# Mutating a nanobody against a bacterial STAS/SEC14 domain-containing protein

The target is a bacterial STAS/SEC14 domain-containing protein: MPITYRVDAGEALILTTATGTLSDDDILAHKRALLDDPSVVPGMAELSDVRGVTELAVTTDGIRMFTSFDRTNARPDGRLAIVASEDFTFGTARMYQMGGAEDNVGVFRTVEEARDWLGLPTTE

The starting nanobody, numbered sequentially like the target: QVQLVESGGGLVQAGGSLRLSCAASGSNFSDYIMGWYRQAPGKQRELVATINSEGMTLYADSVKGRFTISRDNAKNTVYLQMNSLKPEDTAVYYCRHVQEYDPNDDGYWGQGTQVTVSS

This is the structural model for those sequences.
């Protein structure tokens, strides 16, 4: 499974991990799974760690479909923080962010930066 | 510091074409995402097209197939070729420049260039 997630009810947070080869269909399937999950509530934040991705098969058509999906199935106060340490994943995530998700999507190099942006506690 | 200057706007009849240019100074294009946004009177600013440092392009659904974004890194310039223009395309068009690999960069905006499409 290239994308897995769990819901942390204590932090009201979806924790997503992607590894291996990540494709357009993997991301769309993940977004559909979140819509169908009764523990995922409107406005819930997501932290998506993609540092384990070794191959990216995400296309510009895919990014457009992600943006269209988000508009149609809006989660208006839910933020998505993407953690990407490598340029190839970081750059693709930035294109997604710029493609119409800018207010609700953040792209970061570390989990600490992502948690800070989401307004979550970090290690003190 | 990055400065952006848009040009190429104007008045055109429906079905016509325009080419917008955005010249950047003070930085190298190779590490940036460049984009075109537009804002019609009384509406929110919306994405038109973006292009990253590797030439990957993304278009809004409303302009796909009619508009083409391109970049010339040697001239630090991004272009928007707008074909089959419609009155609905009337807006101020803004160029935007964002550091691709810097999570803290909010980017820079140009001053805007008016495009008016008459029916």
């Amino acid at each position: 499974m290239p994308i897995t997630y769990r819901v942390d009810a204590g932090e009201a947070l979806i924790l997503t991990t992607a590894t291996g080869t990540l494709s357009d269909d993997d991301i769309l399937a993940h977004k559909r799974a979140l819509l169908d999950d009764p523990s995922v509530v409107p406005g819930m934040a997501e932290l998506s760690d993609v540092r384990g991705v070794t191959e990216l098969a995400v296309t510009t058509d895919g990014i457009r479909m992600f943006t269209s999906f988000d508009r149609t199935n809006a989660r208006p106060d839910g933020r998505l923080a993407i953690v990407a340490s490598e340029d190839f994943t970081f750059g693709t995530a930035r294109m997604y962010q710029m493609g119409g998700a800018e207010d609700n999507v953040g792209v970061f190099r570390t989990v600490e930066e992502a948690r800070d942006w989401l307004g979550l506690p970090t290690t003190e | 510091q990055v400065q952006l200057v848009e040009s190429g706007g104007g008045l055109v009849q429906a079905g016509g074409s325009l080419r917008l240019s955005c010249a950047a100074s003070g930085s190298n294009f190779s590490d940036y995402i460049m984009g075109w946004y537009r804002q019609a009177p009384g509406k929110q600013r919306e994405l038109v097209a973006t292009i990253n440092s590797e030439g990957m392009t993304l278009y809004a659904d409303s302009v796909k197939g009619r508009f083409t974004i391109s970049r010339d890194n040697a001239k630090n310039t991004v272009y928007l070729q707008m074909n089959s223009l419609k009155p609905e395309d009337t807006a101020v068009y803004y160029c935007r420049h964002v550091q691709e690999y810097d999570p803290n960069d909010d980017g820079y905006w140009g001053q805007g260039t008016q495009v008016t499409v008459s029916s």

Every structure and binding effect we discuss is computed, and none is measured.

## 1. Leucine 58 to isoleucine

We begin in CDR2 with leucine 58 to isoleucine, which is predicted to be helpful. Both side chains rest against the target's Ile63 and Gly99, but isoleucine trades target Arg64 for Met95, and the binder's Met56 picks up Ile63. Branching nearer the backbone may suit this greasy patch. This mutant becomes the parent.

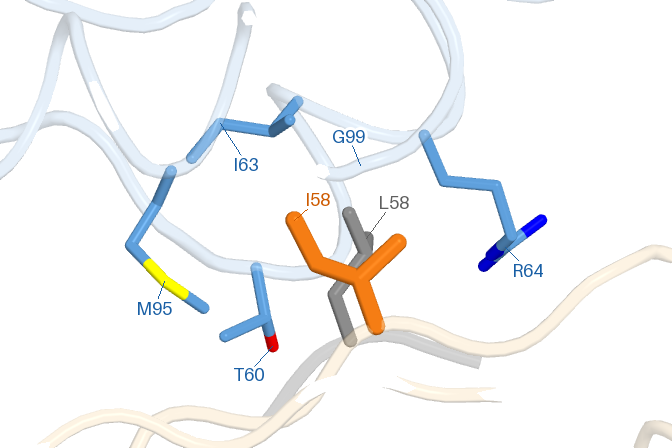
Leucine 58 (old, gray) to isoleucine (new, orange), with target Thr60, Ile63, Arg64, Met95 and Gly99 in blue. These views use one predicted model apiece and draw its polar contacts as dashes; a bond that most other predictions lack is treated as absent in the text.

## 2. Aspartate 102 to isoleucine

In CDR3, aspartate 102 to isoleucine brings a predicted gain. The aspartate makes a backbone hydrogen bond with target Arg94, whereas isoleucine only grazes Arg94 and Phe90. The binder's Asp106 also ends up near the like-charged target Glu102. These contacts don't explain the gain. We carry the mutation forward, so the parent now has both isoleucines.

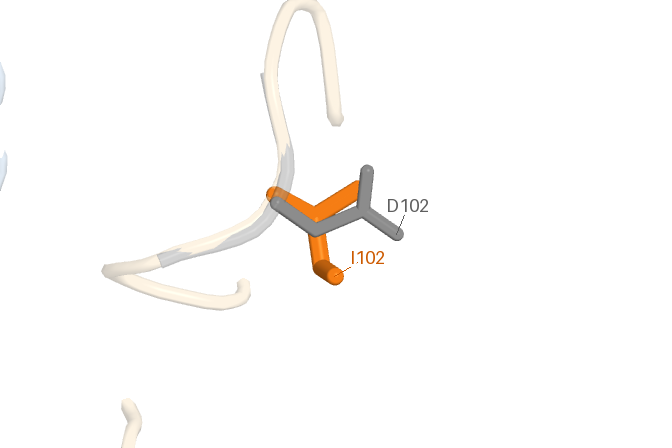
Aspartate 102 to isoleucine, with no target residue close enough to draw.

## 3. Proline 103 to valine

Next door, proline 103 to valine is predicted to be harmless. Proline lies against the target's Phe90, and valine keeps that contact while adding Phe108. Either small nonpolar residue seems to suit this aromatic surface, and the parent keeps proline.

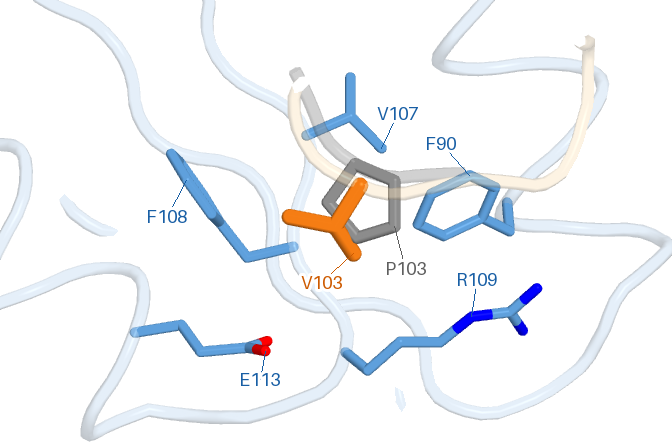
Proline 103 to valine, near target Phe90, Phe108 and Arg109.

## 4. Glutamate 100 to aspartate

Glutamate 100 to aspartate, also in CDR3, is a large predicted loss. Glutamate sits against target Gly91 and makes a backbone hydrogen bond with Arg94. Aspartate merely brushes them, and the binder's Tyr101 loses Gly91 too. Notice that the charge is unchanged, so the extra carbon of reach probably helps seat the loop.

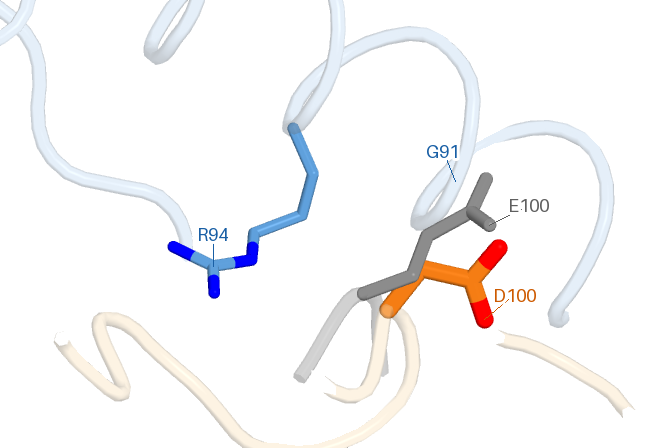
Glutamate 100 to aspartate, with target Gly91 and Arg94.

## 5. Methionine 56 to phenylalanine

Back in CDR2, methionine 56 to phenylalanine is predicted to bind worse. Methionine spans the target's Thr60 and Met95, but the ring keeps only Thr60, and the binder's Ile58 comes away from target Gly99. A rigid ring presumably cannot follow the surface as a flexible chain does.

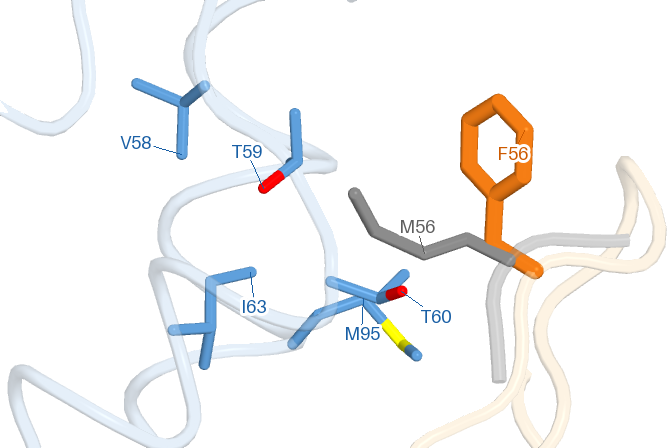
Methionine 56 to phenylalanine, near target Thr60, Ile63 and Met95.

## 6. Threonine 57 to tyrosine

With threonine 57 to tyrosine, the ranking hardly moves. This CDR2 threonine only skims target Thr60, and the much larger tyrosine skims Thr60 and Met95. The position appears to have room for bulk but little use for it, so the parent stays.

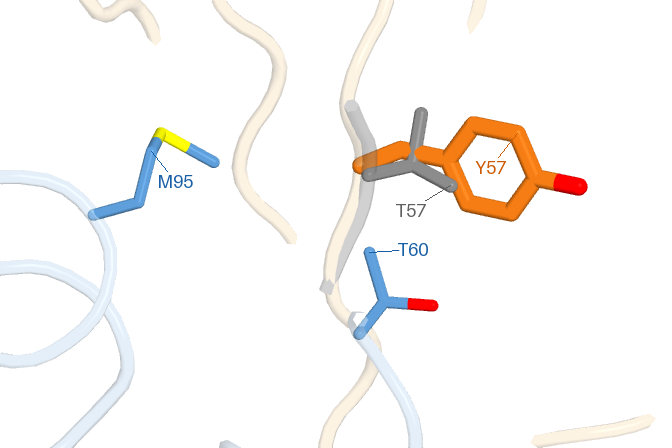
Threonine 57 to tyrosine, with target Thr60 and Met95.

## 7. Isoleucine 58 to tyrosine

Isoleucine 58 to tyrosine is inferior by the score. Tyrosine keeps target Ile63 and Gly99, reaches Arg64, and forms hydrogen bonds with Thr67 and the Gly99 backbone. But it gives up Thr60 and Met95. Recall that leucine also touches Arg64 instead of Met95: a snug nonpolar fit toward Met95 seems worth more than new hydrogen bonds.

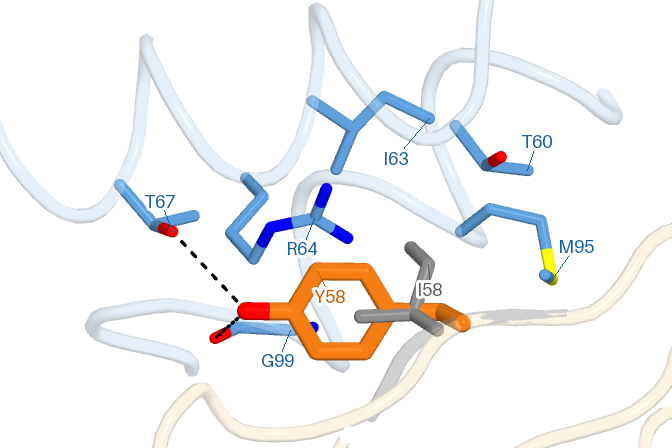
Isoleucine 58 to tyrosine, among target Thr60, Ile63, Arg64, Thr67, Met95 and Gly99.

## 8. Arginine 96 to lysine

At the base of CDR3, arginine 96 to lysine is predicted to be harmful. Both form a salt bridge with target Glu102, yet the surroundings shift. The binder's Tyr37 gains hydrogen bonds to Glu102 and the target's Met98 backbone, while Ile58 loses target Gly99. Charge alone seems insufficient, and arginine's longer reach and broad tip may position the binder better.

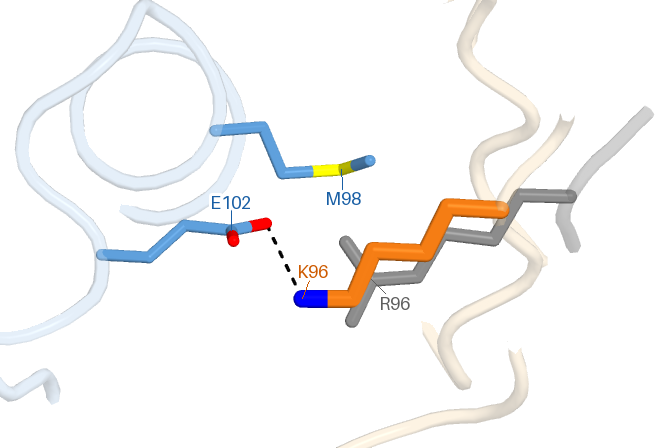
Arginine 96 to lysine, with target Met98 and Glu102.

## 9. Tyrosine 101 to proline

Tyrosine 101 to proline ranks far worse. This CDR3 tyrosine lies over target Asp87 and Gly91 and makes a backbone hydrogen bond with Arg109. The mutant cannot be placed on the target reliably, so we have no new contacts to read. Losing the aromatic ring and constraining the backbone could both contribute.

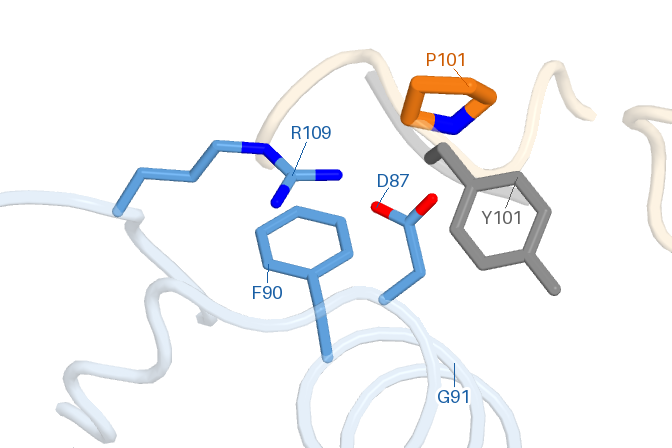
Tyrosine 101 to proline, with target Asp87, Phe90, Gly91 and Arg109.

## 10. Tyrosine 101 to glutamate

Tyrosine 101 to glutamate gives a predicted loss. Glutamate only grazes target Phe90 and Arg109, giving up the tyrosine's packing and hydrogen bond. The binder's Ile102 gains a backbone hydrogen bond with target Arg94, but that doesn't compensate. Taken with proline, this suggests that the broad ring matters, and an acid may also be unwelcome near target Asp87.

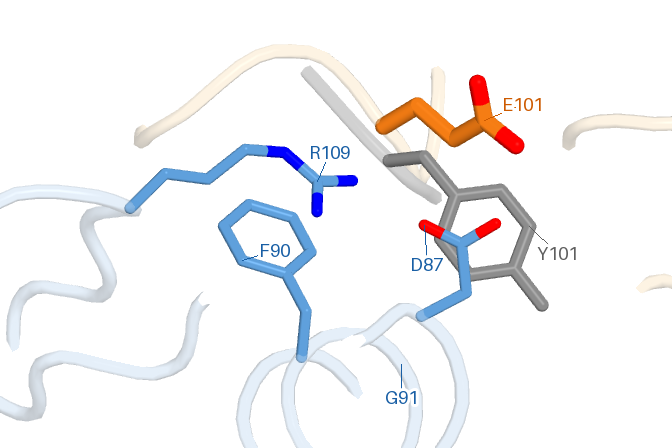
Tyrosine 101 to glutamate, with target Asp87, Phe90, Gly91 and Arg109.

## 11. Aspartate 106 to glutamate

Further along CDR3, aspartate 106 to glutamate is predicted to be neutral. The aspartate sits near another acid, the target's Glu102, while the longer glutamate finds no lasting contact. We might expect some relief from separating like charges, but none shows, and the parent is unchanged.

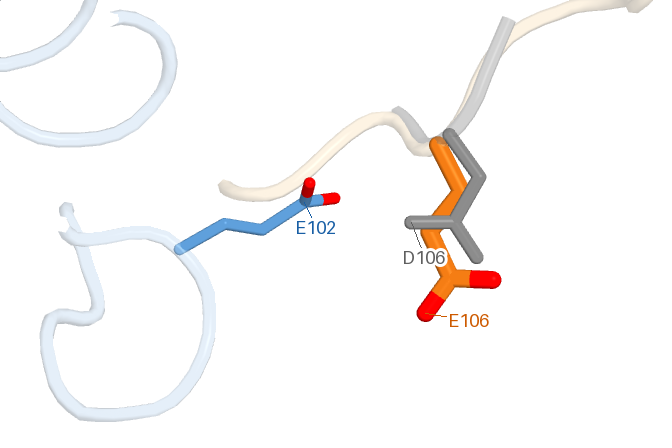
Aspartate 106 to glutamate, with target Glu102.

## 12. Threonine 57 to histidine

Threonine 57 to histidine ranks level with the parent. Where threonine brushes target Thr60, histidine brushes both Thr60 and Met95, just as tyrosine does. Two different rings now point to a tolerant position at the rim of the interface. We keep threonine.

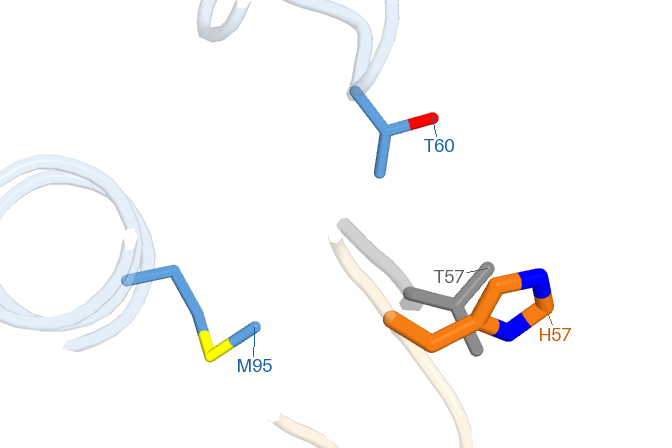
Threonine 57 to histidine, with target Thr60 and Met95.

## 13. Arginine 96 to glycine

Arginine 96 to glycine is predicted to bind much worse. The salt bridge with target Glu102 disappears, and glycine scarcely meets target Met98. The binder's Tyr37 and Thr50 settle against Met98, but its Met56, Ile58 and Glu100 lose their respective contacts with target Met95, Gly99 and Arg94. So the arginine seems to steady the whole interface, a job lysine does only in part.

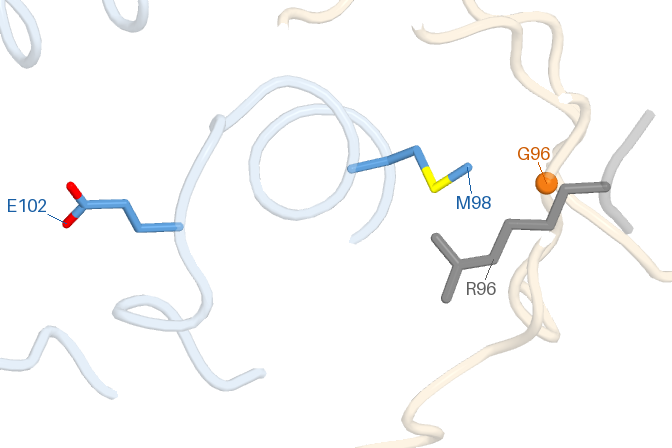
Arginine 96 to glycine, with target Met98 and Glu102.

## 14. Aspartate 105 to tyrosine

The prediction for aspartate 105 to tyrosine, in CDR3, is a loss. Both residues make a backbone hydrogen bond with target Arg94, so the contacts offer no explanation. Perhaps a small acid suits the neighborhood of that arginine, or supports the loop's shape.

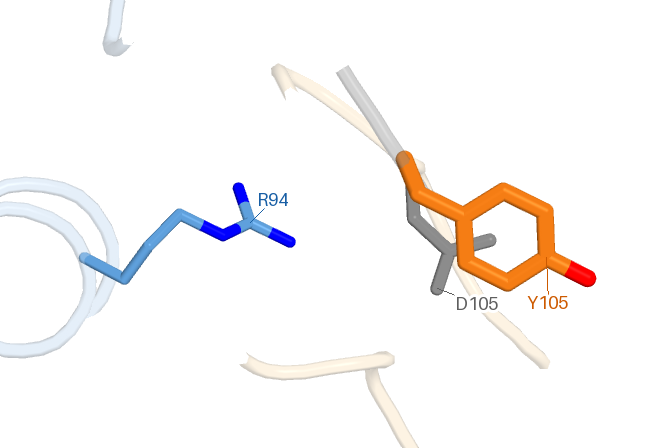
Aspartate 105 to tyrosine, with target Arg94.

## 15. Aspartate 106 to serine

Aspartate 106 to serine makes no real difference to the ranking. Serine removes the negative charge near target Glu102 and has no persistent contact of its own. Together with the glutamate mutant, this suggests that the repulsion costs little. Aspartate stays in the parent.

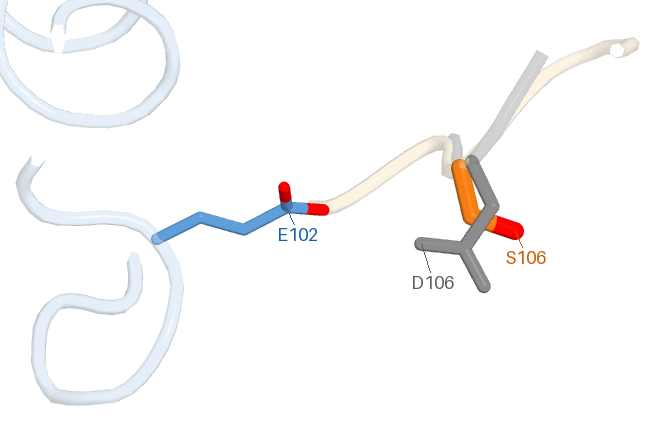
Aspartate 106 to serine, with target Glu102.

## 16. Tyrosine 59 to asparagine

In CDR2, tyrosine 59 to asparagine is predicted to be harmless. Either residue makes only glancing contact with target Arg64. The binder's Lys64 loses its salt bridge with target Asp61, and its Glu100 slips off target Gly91, apparently at little cost. The parent stands.

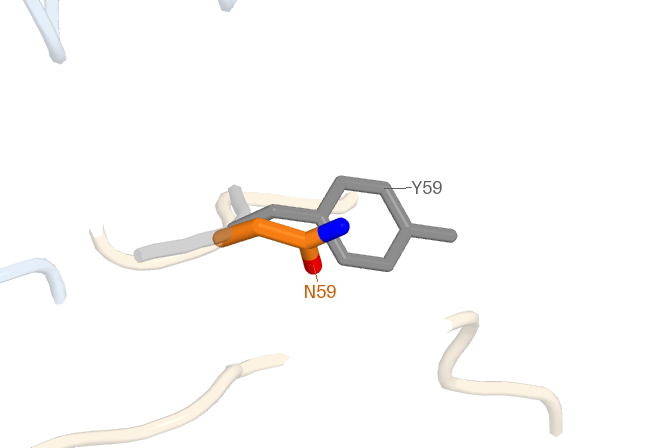
Tyrosine 59 to asparagine, with no target residue close enough to draw.

## 17. Asparagine 52 to isoleucine

Asparagine 52 to isoleucine is predicted to be very harmful. Both residues touch target Met95 from CDR2, but the binder's Ile33, in CDR1, now loses Met95. The Lys64 and Glu100 contacts lost in the previous mutant go again, and they matter little there. That leaves crowding around Met95, or a reshaped CDR2, as the likelier cause.

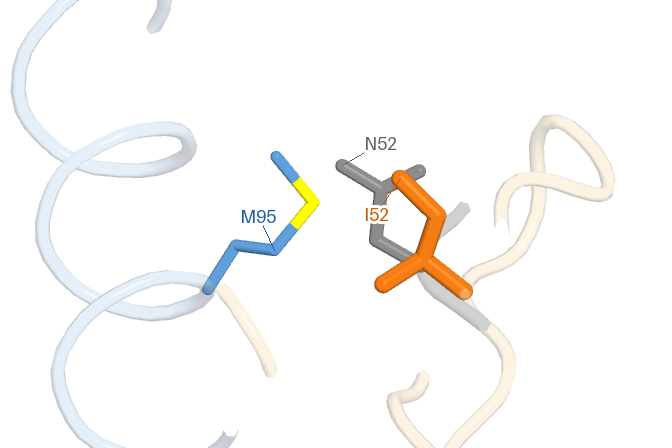
Asparagine 52 to isoleucine, with target Met95.

## 18. Methionine 56 to asparagine

Methionine 56 to asparagine ranks worse. Like phenylalanine, asparagine holds on to target Thr60 but loses Met95, and the binder's Ile58 again leaves target Gly99. A bulky ring and a short polar group give the same pattern, which suggests this spot wants methionine's combination of length, flexibility and nonpolar surface.

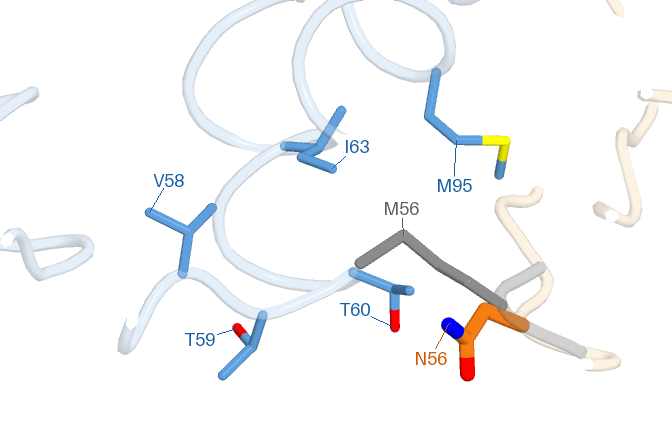
Methionine 56 to asparagine, near target Thr60, Ile63 and Met95.

## What the predictions favor

Our best design is mutant 2, which carries leucine 58 to isoleucine and aspartate 102 to isoleucine. It is predicted to bind better than the starting nanobody, and its modelled interface is moderately confident.

Its sequence: QVQLVESGGGLVQAGGSLRLSCAASGSNFSDYIMGWYRQAPGKQRELVATINSEGMTIYADSVKGRFTISRDNAKNTVYLQMNSLKPEDTAVYYCRHVQEYIPNDDGYWGQGTQVTVSS

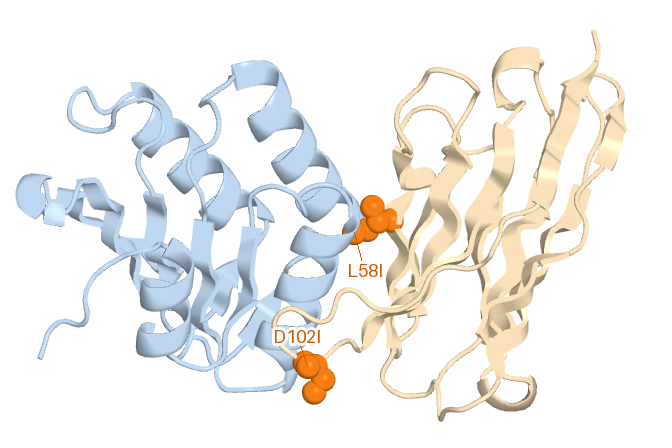
The final complex, with the target pale blue, the binder pale orange and the side chains that differ from the start as orange spheres.

So what does this target want? On its helical patch of Thr60, Ile63, Met95 and Gly99, the predictions favor closely fitted aliphatic side chains: flexible methionine at binder position 56 and branched isoleucine at 58. Beside them, position 52 does better with polar asparagine than with isoleucine.

In CDR3, they favor arginine at 96 to pair with target Glu102, glutamate at 100 to lie along target Gly91 and Arg94, and tyrosine at 101 to cover target Asp87 and Gly91. Isoleucine at 102 and aspartate at 105 are also preferred, for less clear reasons. Binder positions 57, 59, 103 and 106 tolerate the substitutions tried, without gaining from them.

Finally, the predictions argue against rings at binder positions 56, 58 and 105, a short polar residue at 56, and proline or an acid at 101. They also discourage shortening the side chains at 96 and 100, even when the charge is preserved.